# Redesigning a minibinder against a Musa troglodytarum resistance protein

The target, a resistance protein from Musa troglodytarum (possibly a single domain): MNEWVTTHPSIQLLLQGDAKSDIFELQLRKFKFYGDGGTFRSLRSLIFSEMLMLERWMKAKGEGAMFPRLGRLMLIQCPKFKELHVRLPSQWRLTLSVWLNNDKLLSSEFVGWQNLEGVGWLEISGCEELRCLPPGLMHLESLEWLEISRCNNLIALPDWLAQLKSLVYLTVRDCTRLSFIPERLKPSSHSNYRIEGCPKLQL

The starting binder: SRREYLADKIVTRALLFEAYEVIRNDDDDDDDDGDDIRTLARLSDAADFLPADELRPMIDDFLRSYLASRA

The predicted pose of the binder on its target:
């Protein structure tokens, strides 16, 4: 654990130290996140919290994946993060949580949605700068479950969202300015689409 | 506090993630788990209104039932 924290000058890693289900929060002091060639072979959950300067996640120098068993990624307030150059695991379904200000990730500037193709569950919560979903989400061919909550400047869900064939579960909650969703995404007796707390939305 | 609320919701998502992983990353992917994911989606909805300490037993019960159905 501690050797990982001290061996890379650009990264400080905070690990919980449980080999079976390691969960940790990273604090990065640099604009870039580089793997140092080591491997977190048991780590399943990775949390980037308040990485206000992080812009890019770059490939590790080593030959192996840094997080070969990663199953959950959380990005909490990483407003400048705009480039993911590392393919995350796609052999199983990942969860991705995007909480609070993640302006670049949720914009057309983000590069790397194809490296997140294994995501099956996406949660977007409290992202007040989100005005429309980025088209890069169409790379998430395994996405079956989308949750959007408390995104108070989101105006509409885009027509292309209905083209995600794997999307079975949709929850939209407390999006106070949401005024349009595609007809195919409207709740019906045969869908698991739930829309609540969206006062400007006419169904 | 805001920090305490956020920490609690990180835990609720970890609980839900654990359940999702059990369902979707089962080595024997020959079954359609649609009903189990639907049940988990209801738990995710409830998690907006429950602290992690109250959600944990509900997730444990769900997982127990899921694993029993595979025995």
């Amino acid at each position: 654990m501690n050797e990982w924290v001290t061996t890379h000058p650009s990264i400080q890693l905070l690990l919980q130290g449980d080999a079976k289900s390691d969960i940790f929060e990273l604090q990065l002091r640099k604009f870039k996140f580089y793997g140092d060639g080591g491997t977190f072979r048991s780590l399943r959950s990775l949390i980037f919290s308040e990485m206000l300067m992080l812009e890019r996640w770059m490939k590790a120098k080593g030959e192996g994946a840094m997080f070969p068993r990663l199953g959950r990624l959380m990005l909490i307030q990483c407003p400048k993060f705009k480039e993911l150059h590392v393919r995350l695991p796609s052999q199983w379904r990942l969860t991705l949580s995007v909480w609070l200000n993640n302006d670049k990730l949720l914009s057309s500037e983000f590069v790397g949605w194809q490296n997140l193709e294994g995501v099956g569950w996406l949660e977007i919560s409290g992202c007040e700068e989100l005005r429309c979903l980025p088209p890069g989400l169409m790379h998430l061919e395994s996405l079956e479950w989308l949750e959007i909550s408390r995104c108070n400047n989101l105006i509409a869900l885009p027509d292309w969202l209905a083209q995600l064939k794997s999307l079975v579960y949709l929850t939209v909650r407390d999006c106070t300015r949401l005024s349009f969703i595609p007809e195919r995404l409207k709740p019906s007796s045969h869908s698991n689409y739930r829309i609540e707390g969206c006062p400007k939305l006419q169904l | 506090s805001r920090r305490e609320y956020l920490a609690d919701k990180i835990v609720t998502r970890a609980l839900l993630f654990e359940a999702y992983e059990v369902i979707r990353n089962d080595d024997d992917d020959d079954d359609d788990d649609g009903d189990d994911i639907r049940t988990l989606a209801r738990l995710s909805d409830a998690a907006d209104f429950l602290p992690a300490d109250e959600l944990r037993p509900m997730i444990d019960d769900f997982l127990r039932s899921y694993l029993a159905s595979r025995a």

All structures here are models, so every effect on binding is a prediction rather than a measurement.

## 1. A41M

With A41M, the binder is predicted to bind better. A41, on its second helix, touches only the target's W145, while methionine also reaches Y169 and R194. The long, flexible side chain probably covers that surface more fully, outweighing contacts lost at binder N25 and G34. This mutant becomes the best design so far.

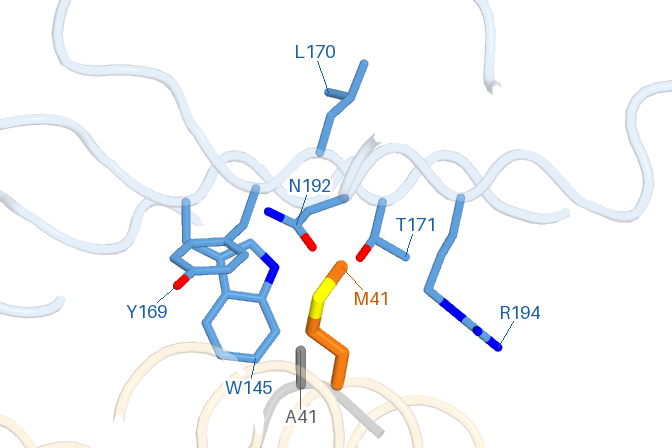
A41M beside target W145, Y169 and R194, with the old side chain gray, the new one orange and target residues blue. In every panel, a dashed line is a polar contact in that particular model; a bond that most other predictions lack is treated as absent in the text.

## 2. K9V and I10Y

K9V and I10Y together leave a much weaker predicted binder. On the first helix, K9 rests against the target's W99, and I10 nestles among its I47, M74 and I76. The mutant cannot be placed reliably. Tyrosine may crowd that hydrophobic patch, or valine may fall short of W99, but the effects cannot be separated. Neither is kept.

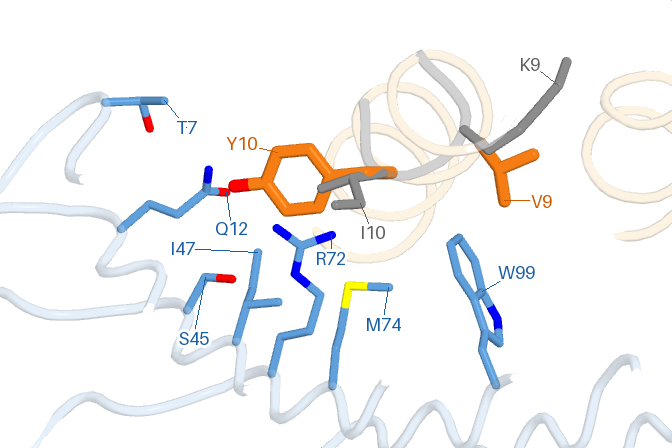
I10Y and K9V overlaid on the earlier pose, near target I47, M74 and W99.

## 3. Y20F

Carrying Y20F, the binder is expected to attach far less firmly. Y20, on the first helix, lies against the target's T95, W121, E144 and W145 and hydrogen-bonds to E144. Phenylalanine keeps only the tryptophan contacts, and binder E21 loses its salt bridge to target R44. The hydroxyl seems to anchor the ring, and tyrosine stays.

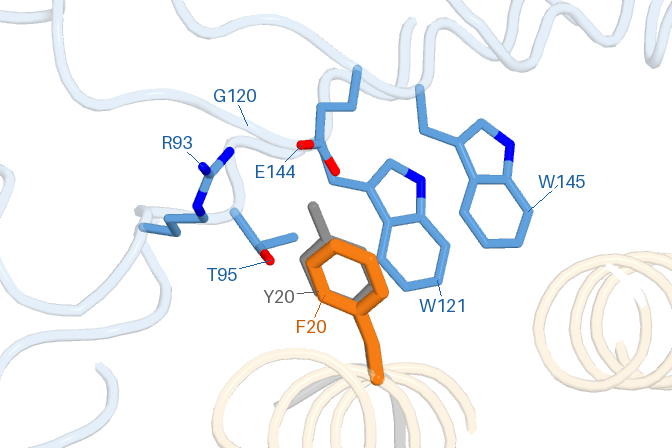
Y20F among target T95, W121, E144 and W145.

## 4. E21Q and D48E

As for E21Q with D48E, the binder ends up binding better in the model. Q21 trades the salt bridge with target R44 for a hydrogen bond to the backbone of target R93. On the second helix, E48 preserves aspartate's salt bridges to the target's R150 and R173, and its longer chain also lies against R173. Either replacement could be responsible, and both join M41 in the best design so far.

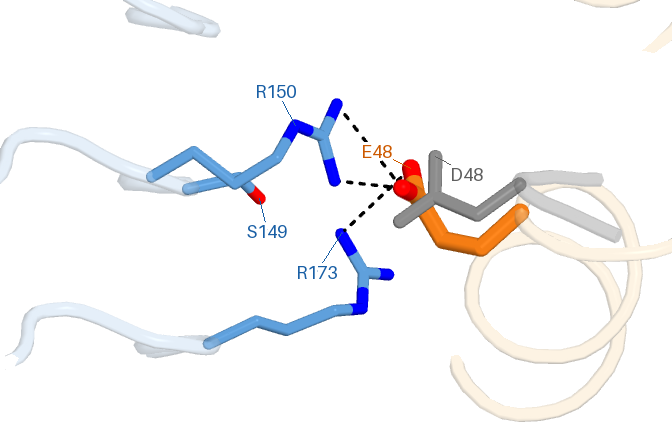
D48E beside target S149, R150 and R173.

## 5. A14L

A14L makes the binder stronger, by prediction. Alanine on the first helix only grazes the target's R72, whereas leucine settles against R72 and M74. Binder neighbors I10, R13 and F17 gain contacts too, suggesting that leucine fills a gap and seats the helix more snugly. It is carried forward.

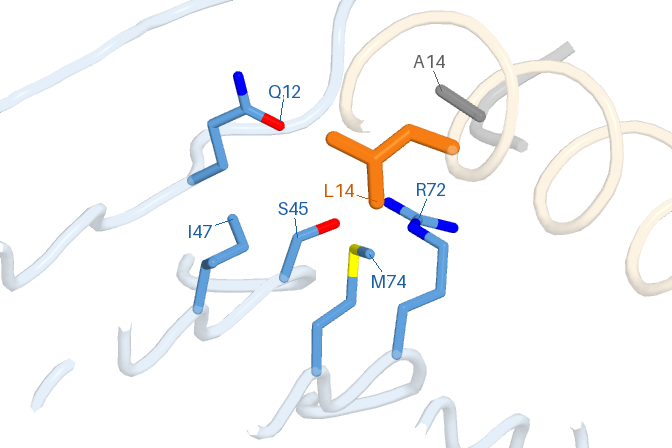
A14L near target I47, R72 and M74.

## 6. V11T

Carrying V11T, the binder should attach about as firmly in the model. Neither side chain at this first-helix position makes lasting contact with the target, so the added hydroxyl has no evident partner there. Valine stays.

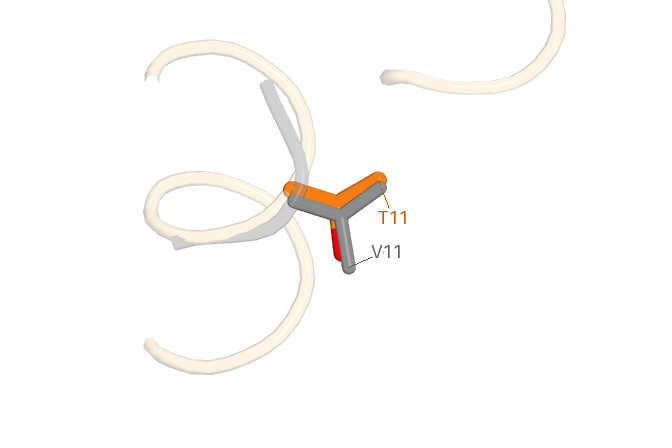
V11T, with no target residue close enough to draw.

## 7. R38Q and D60R

With R38Q and D60R, predicted binding ends up about the same. On the second helix, glutamine retains arginine's hydrogen bond to target N192, though it loses the snug contact around it. Position 60, on the third helix, engages the target with neither charge. The pair is set aside.

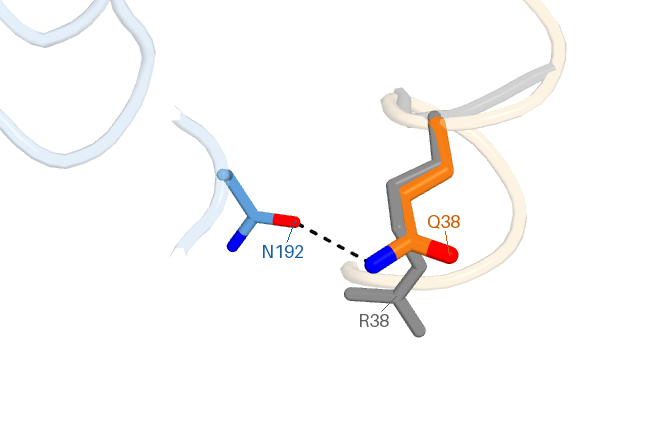
R38Q beside target N192.

## 8. E18Y

E18Y leaves the binder far weaker in the prediction. E18, on the first helix, merely brushes the target's R72, yet the mutant has no dependable bound arrangement. So faint a contact does not explain the loss, although a bulky ring might not fit here. Glutamate stays.

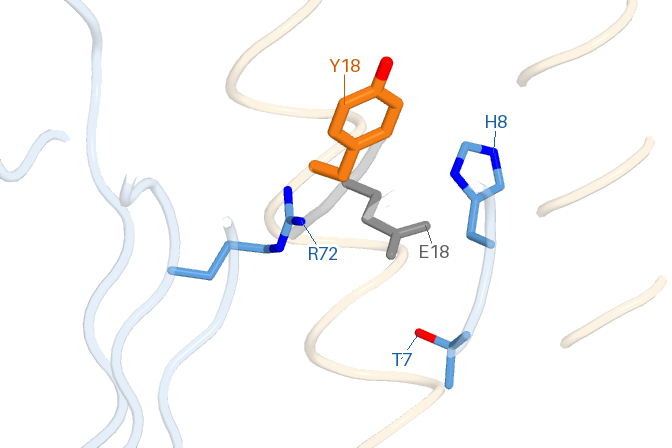
E18Y overlaid on the earlier pose, near target T7, H8 and R72.

## 9. Y20K

Carrying Y20K, the binder is predicted to hold on much less firmly. Tyrosine now contacts the target's R93, T95, G120, W121 and E144, and the lysine mutant finds no convincing placement. Lysine could in principle pair with E144, but it lacks the broad ring that this site appears to need along with the hydroxyl. It is dropped.

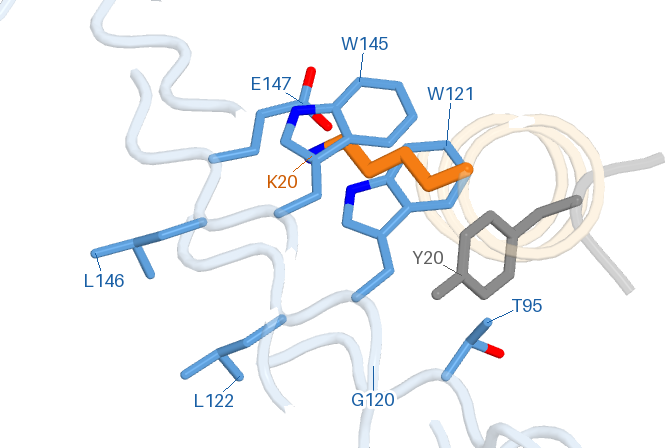
Y20K overlaid on the earlier pose, near target T95, W121 and W145.

## 10. D35R and D61Q

As for D35R with D61Q, computed binding is about as good as before. These positions, on the second and third helices, have no persistent target contacts before or after, which may be why the shift in charge matters so little. Neither replacement is adopted.

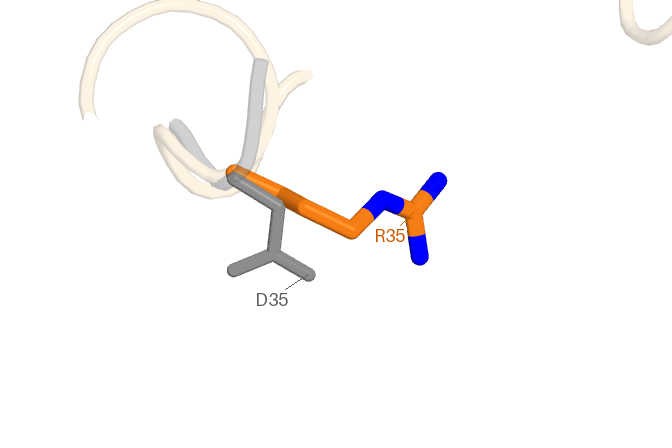
D35R, with no target residue within drawing range.

## 11. L40Y

L40Y yields a much weaker predicted binder. L40, on the second helix, fits against the target's W121 and W145, and the mutant cannot be positioned with confidence. A larger, rigid ring with a polar tip probably fits this hydrophobic space poorly. Leucine stays.

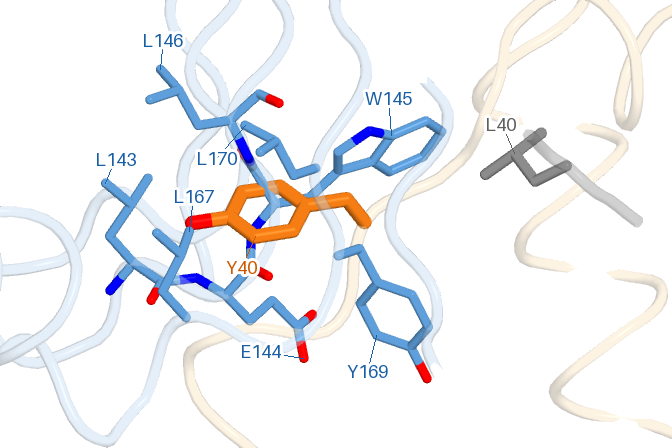
L40Y overlaid on the earlier pose, near target E144, W145 and Y169.

## 12. V11T and D60R

Carrying V11T and D60R, the binder is expected to attach with roughly equal firmness. As in the earlier mutants containing them, neither position steadily touches the target. The best design so far is unchanged.

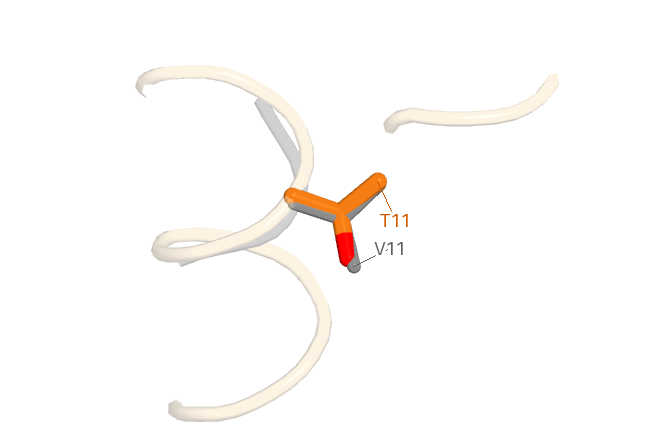
V11T in the double mutant, with no target residue near enough to show.

## 13. Y20R

With Y20R, the binder ends up binding far worse in the model, with no trustworthy placement. Arginine offers a flat, hydrogen-bonding tip, but would bring positive charge near the target's R93. Taken with the phenylalanine and lysine results, this suggests that the site needs both tyrosine's ring and its hydrogen bond to target E144. Y20 remains.

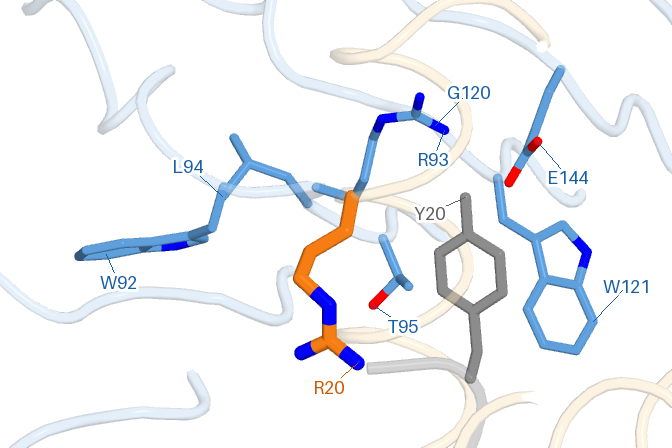
Y20R overlaid on the earlier pose, near target R93, W121 and E144.

## 14. V11T and R24M

V11T and R24M leave an about equally good predicted binder. Position 11 again makes no lasting contact. On the first helix, R24 forms a salt bridge with target E144 but sits against the like-charged R93. Methionine keeps the R93 contact while removing both attraction and repulsion, which may roughly cancel. Neither replacement is kept.

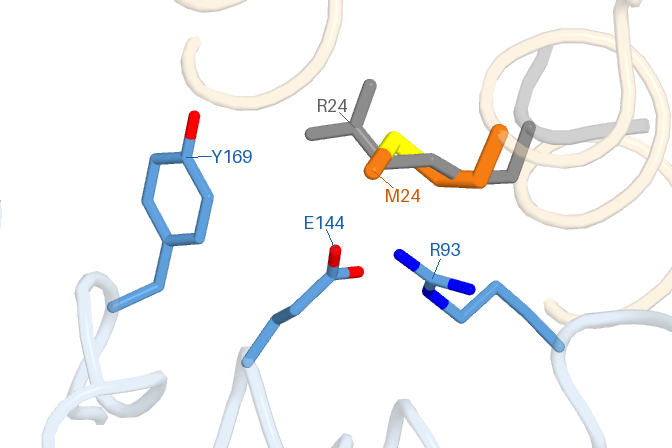
R24M near target R93, E144 and Y169.

## 15. R3K

Carrying R3K, the binder is modeled to attach about as firmly. R3, near the start of the first helix, forms a salt bridge with the target's E50, while lysine only skims the target's E3. That bridge apparently contributes little. Arginine stays.

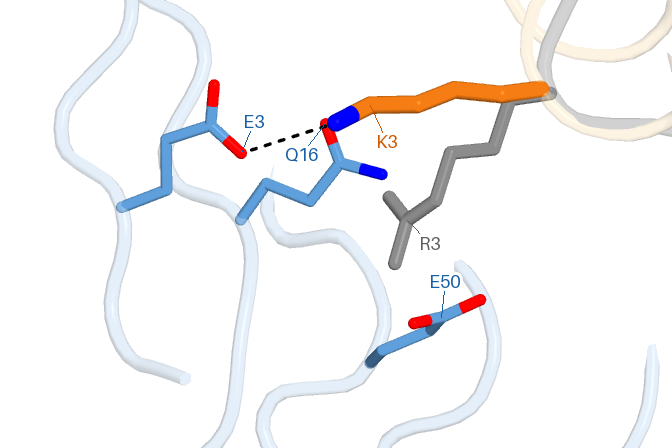
R3K near target E3, Q16 and E50.

## 16. L6I

As for L6I, predicted binding hardly changes. Leucine on the first helix leans on the target's W99, whereas isoleucine, branched closer to the backbone, makes only glancing contact with W99 and L100. A close fit seems optional here, and leucine is retained.

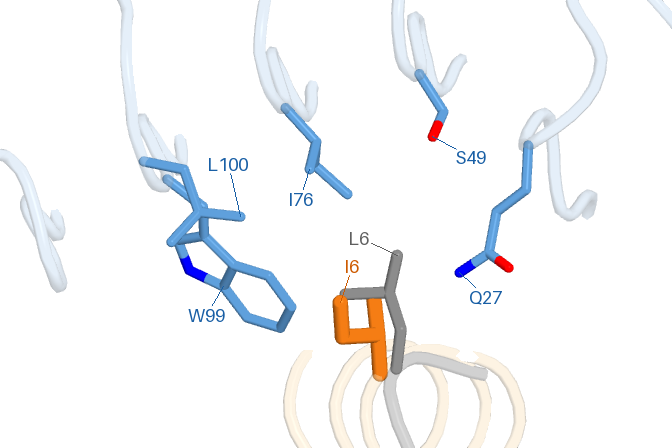
L6I near target I76, W99 and L100.

## 17. R13E

R13E leaves the binder far weaker by prediction. R13, on the first helix, lies against the target's M74 and W99 and forms salt bridges with its E123 and E147. The mutant has no reliable placement, plausibly because glutamate turns that attraction into repulsion. It is discarded.

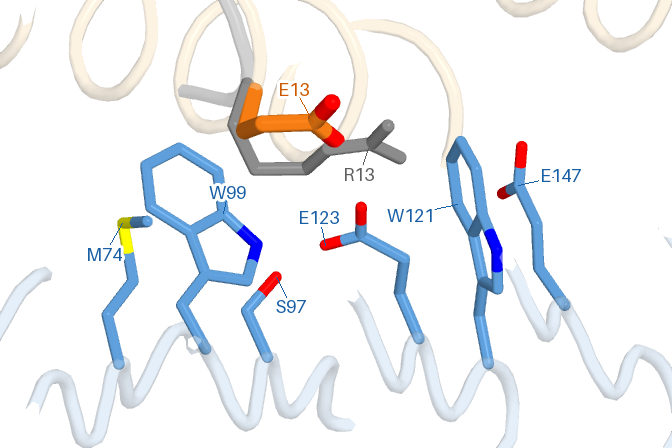
R13E overlaid on the earlier pose, near target W99, E123 and E147.

## 18. G34A

Carrying G34A, the binder is expected to attach with much the same firmness. Glycine and alanine on the second helix both just graze the target's Y169, so the extra methyl group seems to add little. Glycine stays.

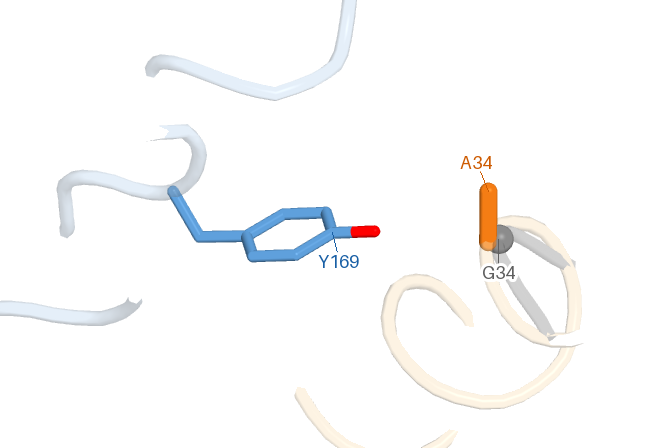
G34A beside target Y169.

## What this target wants

The best design overall is the fifth mutant, which carries A14L, E21Q, A41M and D48E. It is predicted to bind far better than the starting binder, with a confidently modeled interface.

Its sequence: SRREYLADKIVTRLLLFEAYQVIRNDDDDDDDDGDDIRTLMRLSDAAEFLPADELRPMIDDFLRSYLASRA

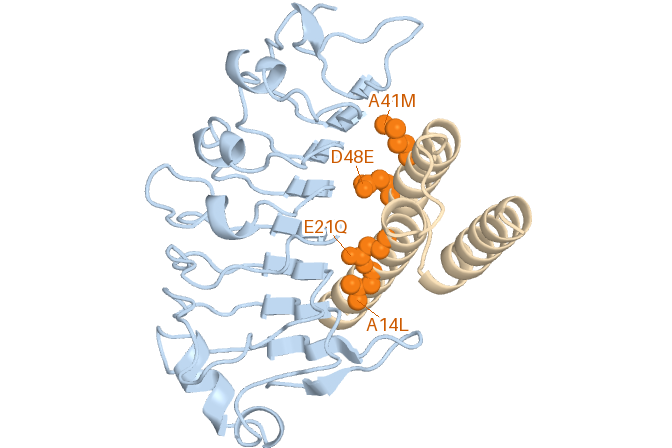
The final complex, with the target pale blue, the binder pale orange and the changed side chains as orange spheres.

The predictions favor two binder helices laid across the target's strands. On the first, they favor tyrosine at 20, with its ring against target W121 and its hydroxyl bonded to E144, and arginine at 13, facing the target's E123 and E147. Hydrophobic I10, L14 and F17 cover the target surface around I47, R72, M74 and T95, though of these only leucine at 14 is tested alone.

On the second helix, the models favor leucine at 40 against the target's W121 and W145, and a long hydrophobic side chain, methionine, at 41 to reach Y169 and R194. Acidic D45 and E48 meet the target's arginine cluster of R150, R173 and R194. The predicted benefit of E48 is seen only together with Q21, which hydrogen-bonds to the target's backbone.

The predictions argue against phenylalanine, lysine or arginine at binder position 20, negative charge at 13, tyrosine at 18 or 40, and the pairing of K9V with I10Y. The replacements tried at 3, 6, 11, 24, 34, 35, 38, 60 and 61 make little computed difference. The clearest predicted gains come from extending alanines at the interface into flexible hydrophobic side chains while preserving the anchors around them.